# Fitting an antibody to the strands and loops of a phage protein

The antibody Fv in this study covered a stretch of β-strand on its target, a phage protein, together with neighboring loops rich in lysine and arginine.

Target sequence: MVKMRTFTFYDEGAEAEENKVKTVEALSFKKAVKSFQGGTKSKQVRVEWEAKKGGLYEKIQQLPYGRSKKIGR

Starting antibody: VH: EVQLVESGGGLVQPGGSLRLSCVASGLTPGLSDLSWVRQAPGKGLEWVSAIDDEDDDPYYSDSVKGRFTISRDSSMNTLYLQMDSLRVEDTAVYFCARDKEGQRWRFIINGLRLNYWGQGTLVTVSS VL: QSVVTQPPSVSAAPGQKVTISCSGGSFNFEFTAVSWYQQLPGTAPKLLIYDNNKRPSGIPDRFSGSKSGTSATLDITGLQTGDEADYYCGTLDGLNNTGVFGGGTKLTVL

The two are predicted to dock like this:
């Protein structure tokens, strides 16, 4: 059974200090980013999580994920 | 040594379907993202789809989204591309490819590192 | 679909140097790494350069890559007739995490 994992978002562009680090419980990285991004105006965020096989993963993700086709219209 | 062998290509009419397979073998211990890349006759490379190694999350180019489905079997040795609603523009050689050491989400900078490629399988969509 | 631009062709004599550019236009290279691929006639592509400037084992140092701002380059020195091929740059769209290739460059060695 697939279990929820914790994804930690470091949002240096957040206006309020309490929003600069947030955690999301999600089944996958893609779902975690989608869950996180509605709460920020930042254009990128650093994400850390523990891989299923162990070890720390991190990535800089540009935002908004999956919606930008209408940008420039 | 990593080897990728594609199969399932052929001639199909517009609106038809095909399922491509890619059998991966090799000595590399970890998992890697797996990708489909196509090349229409006389044209350049076009990235089509990938499936991530951790969660099997699929990714698609806009040109195929909603018509193609990438998947892999439970053993993670065979990659599939189900191609539905085929168009003449889908005519191409389809390559299976993968990152050698596993493109892992451990690094700040994202990239494409397709170090292993199969020989390709031809899909012709023609009436 | 490709927003990544390469010159359609370049040529030079054996022993000379060529530079192939890869430009994103509106595509932002700041947060992605570029790779380069060689495709000899009738064959699958082969990785030449990854992470902007690193060579996989077996690729001679006369192939080199660099990236600056909105563009990347592949330099090939000491051209040989066997270098005649199509060359592609590739990267990820950092927004959607999808791959993208440049349009390709045909190298002719005279």
């Amino acid at each position: 059974m697939v279990k929820m994992r914790t994804f930690t978002f470091y949002d240096e562009g957040a206006e309020a200090e309490e929003n600069k680090v947030k955690t999301v419980e999600a089944l996958s990285f893609k779902k975690a980013v989608k869950s996180f991004q509605g709460g920020t105006k930042s254009k990128q965020v650093r994400v850390e999580w523990e891989a299923k096989k162990g070890g720390l993963y991190e990535k800089i993700q540009q935002l908004p994920y999956g919606r930008s086709k209408k940008i420039g219209r | 040594e990593v080897q990728l062998v594609e199969s399932g290509g052929g001639l199909v009419q517009p609106g038809g379907s095909l399922r491509l397979s890619c059998v991966a073998s090799g000595l590399t211990p970890g998992l890697s993202d797996l990708s489909w890349v196509r090349q229409a006759p006389g044209k350049g490379l076009e990235w089509v789809s990938a499936i991530d190694d951790e969660d099997d999350d699929p990714y698609y180019s806009d040109s195929v989204k909603g018509r193609f489905t990438i998947s892999r079997d439970s053993s993670m040795n065979t990659l599939y591309l189900q191609m539905d609603s085929l168009r003449v523009e889908d005519t191409a050689v389809y390559f299976c490819a993968r990152d050698k050491e596993g493109q892992r989400w451990r690094f700040i900078i994202n990239g494409l590192r397709l170090n292993y490629w199969g020989q390709g399988t031809l899909v012709t969509v023609s009436s | 679909q490709s927003v990544v631009t390469q010159p359609p062709s370049v040529s030079a004599a054996p022993g000379q140097k060529v530079t192939i550019s890869c430009s994103g236009g509106s595509f932002n290279f700041e947060f992605t790494a570029v790779s380069w691929y060689q495709q000899l006639p009738g064959t699958a592509p082969k990785l030449l350069i990854y992470d902007n400037n690193k060579r996989p084992s077996g690729i001679p140092d006369r192939f080199s890559g660099s990236k600056s701002g909105t563009s990347a380059t592949l330099d090939i020195t000491g051209l040989q007739t066997g270098d005649e091929a199509d060359y592609y740059c590739g990267t990820l769209d950092g927004l959607n995490n999808t791959g993208v290739f440049g349009g390709g460059t045909k190298l002719t060695v005279l």

Numbering runs sequentially along each chain, and residues without a heavy-chain or light-chain label belong to the target. At the start, CDR-H2 faced the basic patch of Arg5, Lys30 and Lys52, CDR-H3 lay along the strand from Tyr57 to Ile60, and CDR-L3 followed that strand into the loop around Gly66.

All structures and binding outcomes here were computed, and none was measured. Each candidate was built on the working design, the best so far, and compared with it. Mutations came in groups, so explanations of their individual effects are inferences.

## 1. Heavy-chain Ile108Ser + Arg113Asn, light-chain Asn97Asp

This candidate came out behind in the prediction. Light-chain Asp97 formed a salt bridge with Lys59 and a hydrogen bond to Tyr65, but gave up the asparagine's bond to Gln61. Heavy-chain Ser108 only grazed Ile60, where isoleucine had packed. The new charge pair apparently did not offset the other changes.

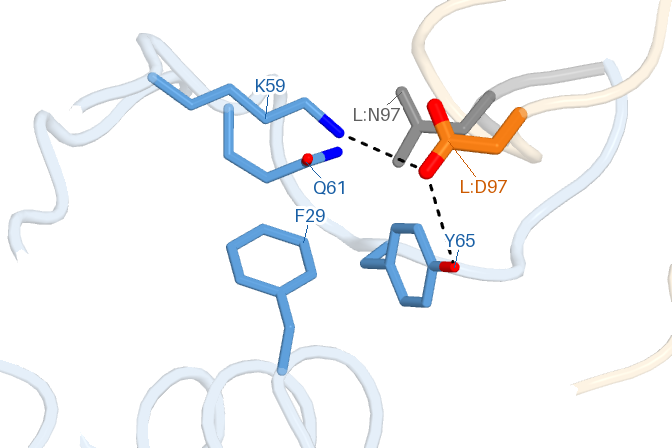
Light-chain Asn97Asp is shown near Lys59, Gln61 and Tyr65, with the old side chain gray, the new one orange and target residues blue. Here and below, any dashes link polar atoms that lie close in one sampled model; the discussion ignores those that don't recur across predictions.

## 2. Heavy-chain Gly30Ser, light-chain Gly94Thr + Leu95Phe

Predicted binding was essentially unchanged, and the starting design stayed. Light-chain Thr94 added hydrogen bonding to Gln62, while light-chain Phe95 traded packing on Pro64 for Arg67 and bonded to the Gly66 backbone. Elsewhere, heavy-chain Asp55 lost its salt bridge with Lys52, so gains and losses may have canceled.

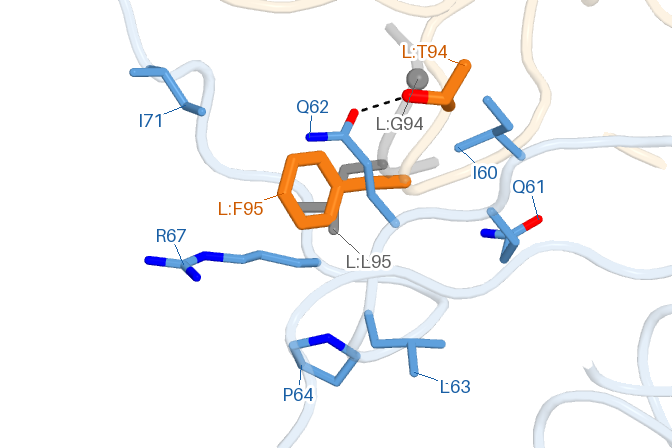
Light-chain Gly94Thr + Leu95Phe are shown beside Gln62, Leu63, Pro64 and Arg67.

## 3. Heavy-chain Asp57Glu + Arg106Gln, light-chain Gly94Thr

The calculation disfavored this set. The longer heavy-chain Glu57 formed a salt bridge with Lys30 but lost the hydrogen bond to Ser28, and heavy-chain Gln106 no longer rested against Tyr57. The antibody also shifted on the target, suggesting a disturbance beyond any single contact.

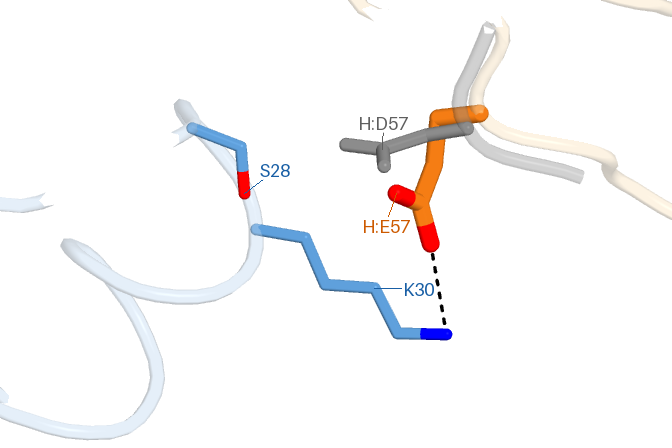
Heavy-chain Asp57Glu is shown with Ser28 and Lys30.

## 4. Heavy-chain Arg104Val, light-chain Phe31Tyr + Leu95Phe

This candidate came out ahead in the prediction and became the working design. Heavy-chain Arg104 had sat close to Lys53, so a neutral valine plausibly relieved repulsion without needing a contact of its own. Light-chain Tyr31 extended its packing to Ile60, and light-chain Phe95 again engaged Gly66 and Arg67.

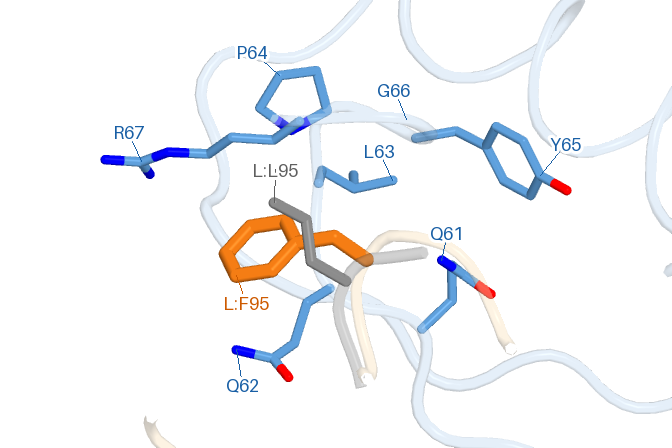
Light-chain Leu95Phe is shown along the segment from Gln61 to Arg67.

## 5. Heavy-chain Glu54Tyr + Asp57Thr + Phe107Tyr

Predicted binding was far weaker. The complex could not be modeled reliably, leaving its contacts unknown. Previously, heavy-chain Glu54 had paired with Arg5, and heavy-chain Asp57 had bonded to Ser28. Removing these acids from a basic patch was a plausible cause.

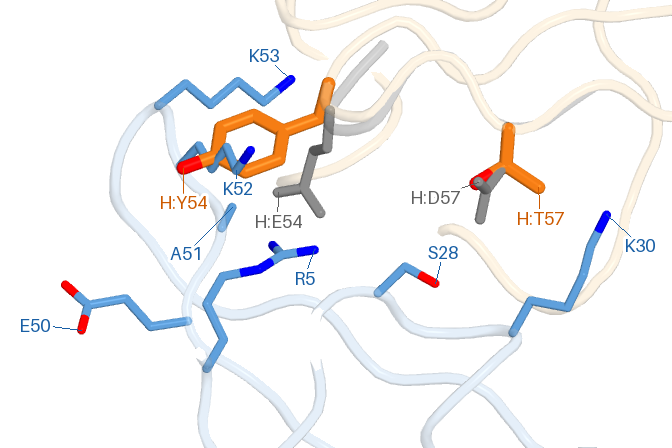
Heavy-chain Glu54Tyr + Asp57Thr are laid onto the earlier design's pose near Arg5, Ser28, Lys30 and Lys52.

## 6. Heavy-chain Pro58Thr + Ile108Ser + Ile109Leu

The calculation favored these mutations, and all were carried forward. Heavy-chain Leu109 kept the packing against Trp49 and Tyr57 and added Lys59, perhaps because its different branching fitted better. Heavy-chain Thr58 preserved the backbone bond to Lys30, and neighboring heavy-chain Asp57 gained a bond to that lysine's backbone. Heavy-chain Ser108 made little contact.

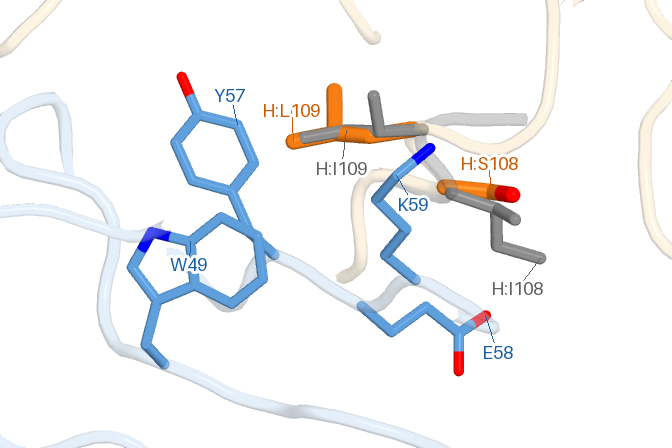
Heavy-chain Ile108Ser + Ile109Leu are shown with Trp49, Tyr57, Glu58 and Lys59.

## 7. Heavy-chain Thr58Lys + Tyr59Phe + Gly102Asn

This combination fell behind in the prediction. Lacking the hydroxyl, heavy-chain Phe59 only brushed Lys30. Heavy-chain Lys58 kept the backbone bond but brought positive charge near that same lysine. These changes may have outweighed the new packing of heavy-chain Asn102 against Tyr57.

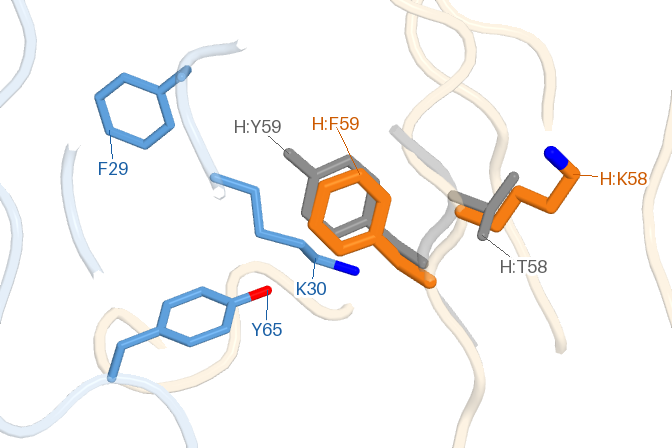
Heavy-chain Thr58Lys + Tyr59Phe are shown near Phe29, Lys30 and Tyr65.

## 8. Light-chain Asn28Ser + Asp93Glu + Asn96Lys

The calculation strongly disfavored this candidate. Light-chain Asn96 had hydrogen-bonded to Tyr65 and the Gly66 backbone, whereas lysine merely lay against Gly66 and Ser68. Light-chain Glu93 also reached Ser68. Packing was probably a poor substitute for directional bonds to this loop.

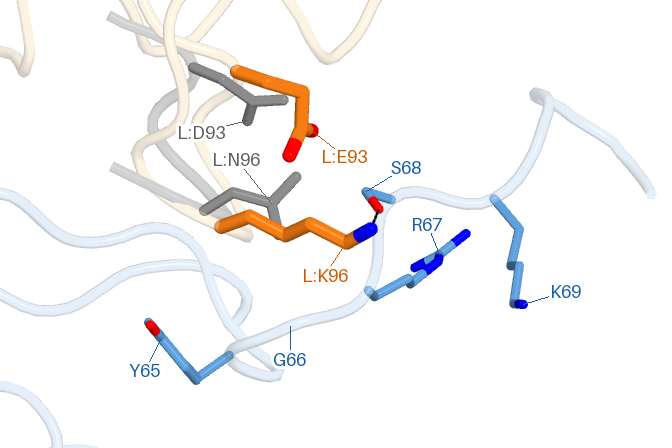
Light-chain Asp93Glu + Asn96Lys are shown along the stretch from Tyr65 to Lys69.

## 9. Heavy-chain Asp57Gly, light-chain Gly94Leu + Phe95Glu

Much weaker binding was predicted, and no dependable arrangement of the complex emerged. The heavy-chain mutation removed the side chain that had bonded to Ser28 and Lys30. In the light chain, leucine added bulk where the backbone met Gln61 and Gln62, and an acid replaced the ring against Leu63 and Arg67. Any of these could have contributed.

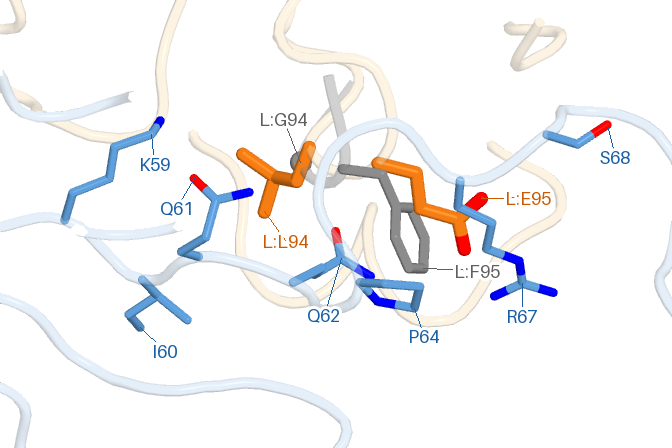
Light-chain Gly94Leu + Phe95Glu are laid onto the earlier design's pose beside Gln61, Gln62 and Arg67.

## 10. Heavy-chain Phe107Tyr + Leu109Gly, light-chain Tyr31Gly

Predicted binding weakened. Heavy-chain Gly109 had no side chain to cover Trp49 and Tyr57, and light-chain Gly31 left Gln44 and Ile60. Heavy-chain Tyr107 lost the backbone pairing with Leu56 and Glu58, suggesting that CDR-H3 had loosened from the strand once its hydrophobic support was gone.

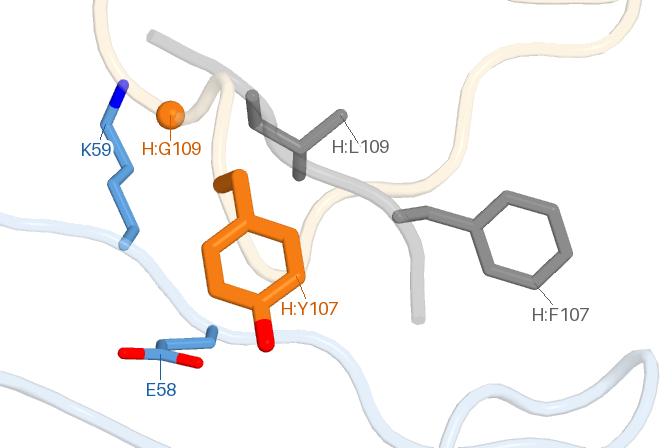
Heavy-chain Phe107Tyr + Leu109Gly are shown near Glu58 and Lys59, with the old binder laid onto the new pose.

## 11. Heavy-chain Trp105His + Leu109Tyr, light-chain Leu92Asp

This candidate came out level in the prediction and was not kept. Heavy-chain His105 retained the backbone bond to Leu56. Heavy-chain Tyr109 packed much as leucine had but lost its backbone bond to Lys59, while light-chain Asp92 gained a salt bridge with that lysine, possibly an even trade.

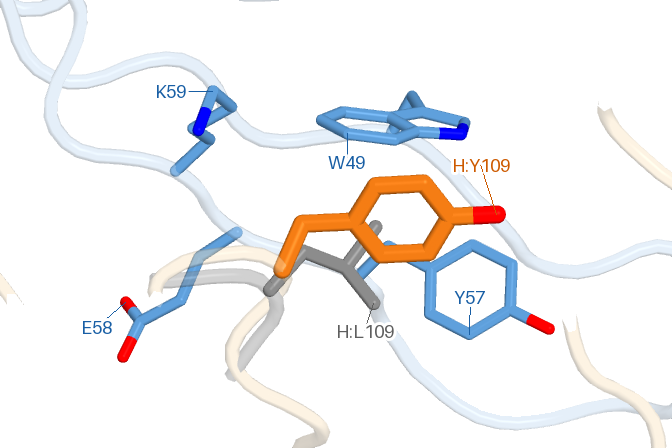
Heavy-chain Leu109Tyr is shown with Trp49, Tyr57, Glu58 and Lys59.

## 12. Heavy-chain Asp53Ser + Asp55Glu + Gly102Ser

The prediction placed this set behind the working design. Heavy-chain Glu55 held the salt bridge with Arg5 but not with Lys52, and heavy-chain Ser53 made no lasting contact. Heavy-chain Asp57 also lost its bond to the Lys30 backbone, so a less acidic, reshaped loop may have fitted less well.

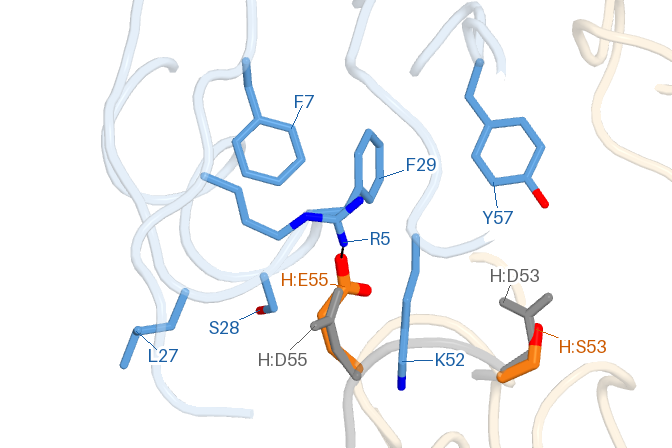
Heavy-chain Asp53Ser + Asp55Glu are shown near Arg5, Ser28, Lys52 and Tyr57.

## 13. Heavy-chain Asp53Ala + Phe107Leu, light-chain Gly94Ala

These mutations were disfavored by the calculation. Heavy-chain Leu107 kept neither the phenylalanine's packing nor its backbone bonds to Leu56 and Glu58. Light-chain Ala94 touched Gln62 but no longer paired with its backbone. Poorer backbone pairing in both chains was a likely explanation.

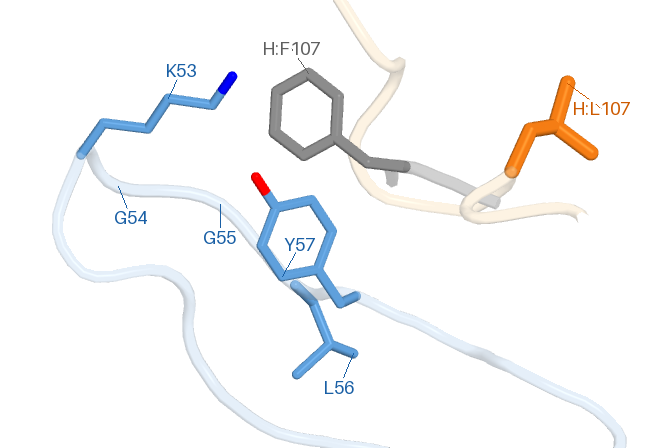
Heavy-chain Phe107Leu is shown beside the segment from Lys53 to Tyr57.

## 14. Heavy-chain Gly102Arg + Trp105Gly + Phe107Tyr

Predicted binding was stronger, and this became the working design. Heavy-chain Arg102 packed against Tyr57 and hydrogen-bonded to it, where glycine had made no stable contact. Heavy-chain Gly105 kept the backbone bond to Leu56 without an indole ring. Unlike in candidate 10, heavy-chain Tyr107 stayed paired with the strand, suggesting that its surroundings mattered.

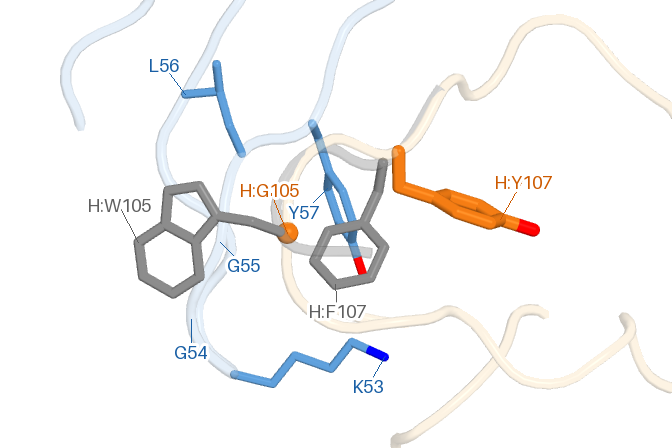
Heavy-chain Trp105Gly + Phe107Tyr are shown with Lys53, Leu56 and Tyr57.

## 15. Heavy-chain Asp55Gln + Arg106Gln, light-chain Tyr31Gly

This candidate came out far behind in the prediction. Neutral glutamines erased the salt bridges from heavy-chain Asp55 to Arg5 and Lys52, and from heavy-chain Arg106 to Glu48 and Glu58. Light-chain Gly31 again gave up Gln44 and Ile60. Losses across several loops probably added together.

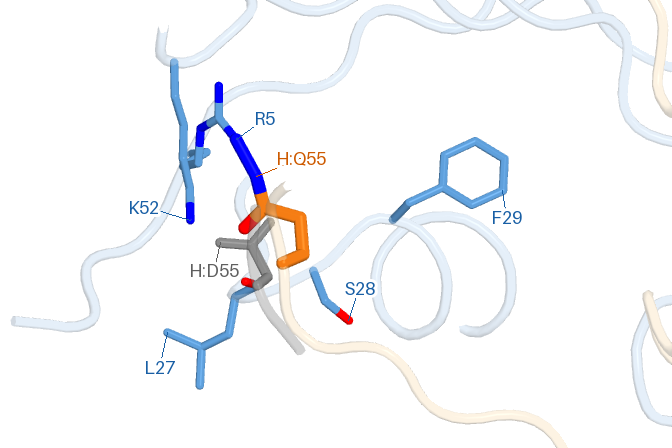
Heavy-chain Asp55Gln is shown near Arg5, Ser28 and Lys52.

## 16. Heavy-chain Glu54Ile + Asn110Ile, light-chain Phe95Asp

The calculation heavily disfavored this set and gave no trustworthy structure. Isoleucine could reproduce neither the salt bridge from heavy-chain Glu54 to Arg5 nor the side-chain bond from heavy-chain Asn110 to the Ile60 backbone. Light-chain Asp95 put a small acid where a ring had packed. Chemical mismatch was plausible at each site.

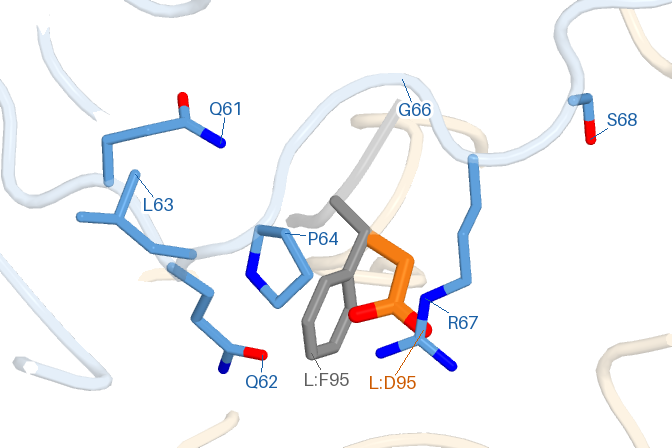
Light-chain Phe95Asp is laid onto the earlier design's pose near Gln62, Leu63 and Arg67.

## 17. Heavy-chain Asp56Gly + Tyr107Asn, light-chain Leu92Glu

The prediction put this candidate ahead, and its mutations were kept. Light-chain Glu92 formed a salt bridge with Lys59, which leucine had scarcely reached, although a similar bridge had brought no net gain in candidate 11. Heavy-chain Asn107 maintained the strand pairing without a ring. Heavy-chain Gly56 stayed off the target while heavy-chain Asp55 lost its salt bridges, so the contacts only partly explained the gain.

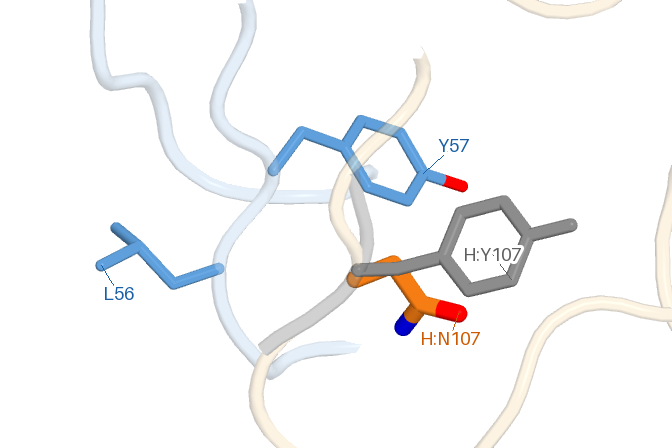
Heavy-chain Tyr107Asn is shown with Leu56 and Tyr57.

## What the target wants from a binder

Candidate 17 was the best overall, with a confidently modeled interface and far stronger predicted binding than the start. It accumulated the changes of candidates 4, 6, 14 and 17.

Final antibody: VH: EVQLVESGGGLVQPGGSLRLSCVASGLTPGLSDLSWVRQAPGKGLEWVSAIDDEDGDTYYSDSVKGRFTISRDSSMNTLYLQMDSLRVEDTAVYFCARDKERQVGRNSLNGLRLNYWGQGTLVTVSS VL: QSVVTQPPSVSAAPGQKVTISCSGGSFNFEYTAVSWYQQLPGTAPKLLIYDNNKRPSGIPDRFSGSKSGTSATLDITGLQTGDEADYYCGTEDGFNNTGVFGGGTKLTVL

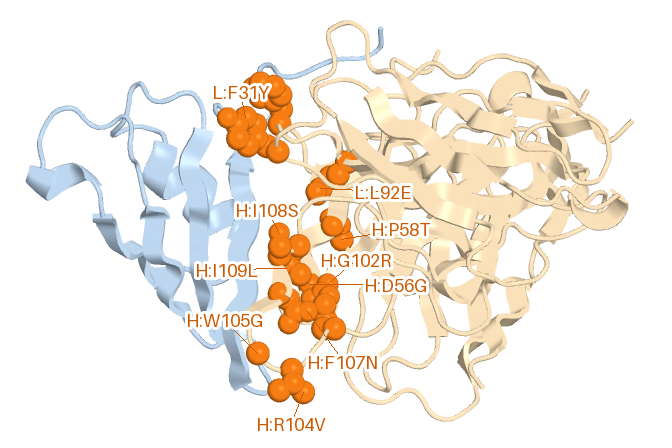
The whole final complex is shown with the target pale blue, the binder pale orange and side chains that differ from the start as orange spheres.

Along the central strand, the predictions favored backbone pairing from heavy-chain positions 105, 107 and 109 to Leu56 and Glu58. Heavy-chain position 107 could keep it with phenylalanine, tyrosine or asparagine, while heavy-chain position 109 suited a sizable side chain, leucine or tyrosine, over Trp49 and Tyr57. Heavy-chain Arg102 on Tyr57 and heavy-chain Asn110 on Ile60 flanked this core.

The favored designs also matched local charge, with heavy-chain Glu54 at Arg5, heavy-chain Asp57 at Ser28 and Lys30, heavy-chain Arg106 at Glu48 and Glu58, and, in the best, light-chain Glu92 at Lys59. Aromatic rings at light-chain positions 31 and 95 covered Ile60, Leu63 and Arg67, while light-chain Gly94, Asn96 and Asn97 supplied hydrogen bonds.

The predictions argued against removing the contacting acids of CDR-H2, placing positive charge beside Lys30 or Lys53, and replacing the main packing side chains with glycine or acids. They also gave little support for gaining a salt bridge at the expense of existing hydrogen bonds and packing.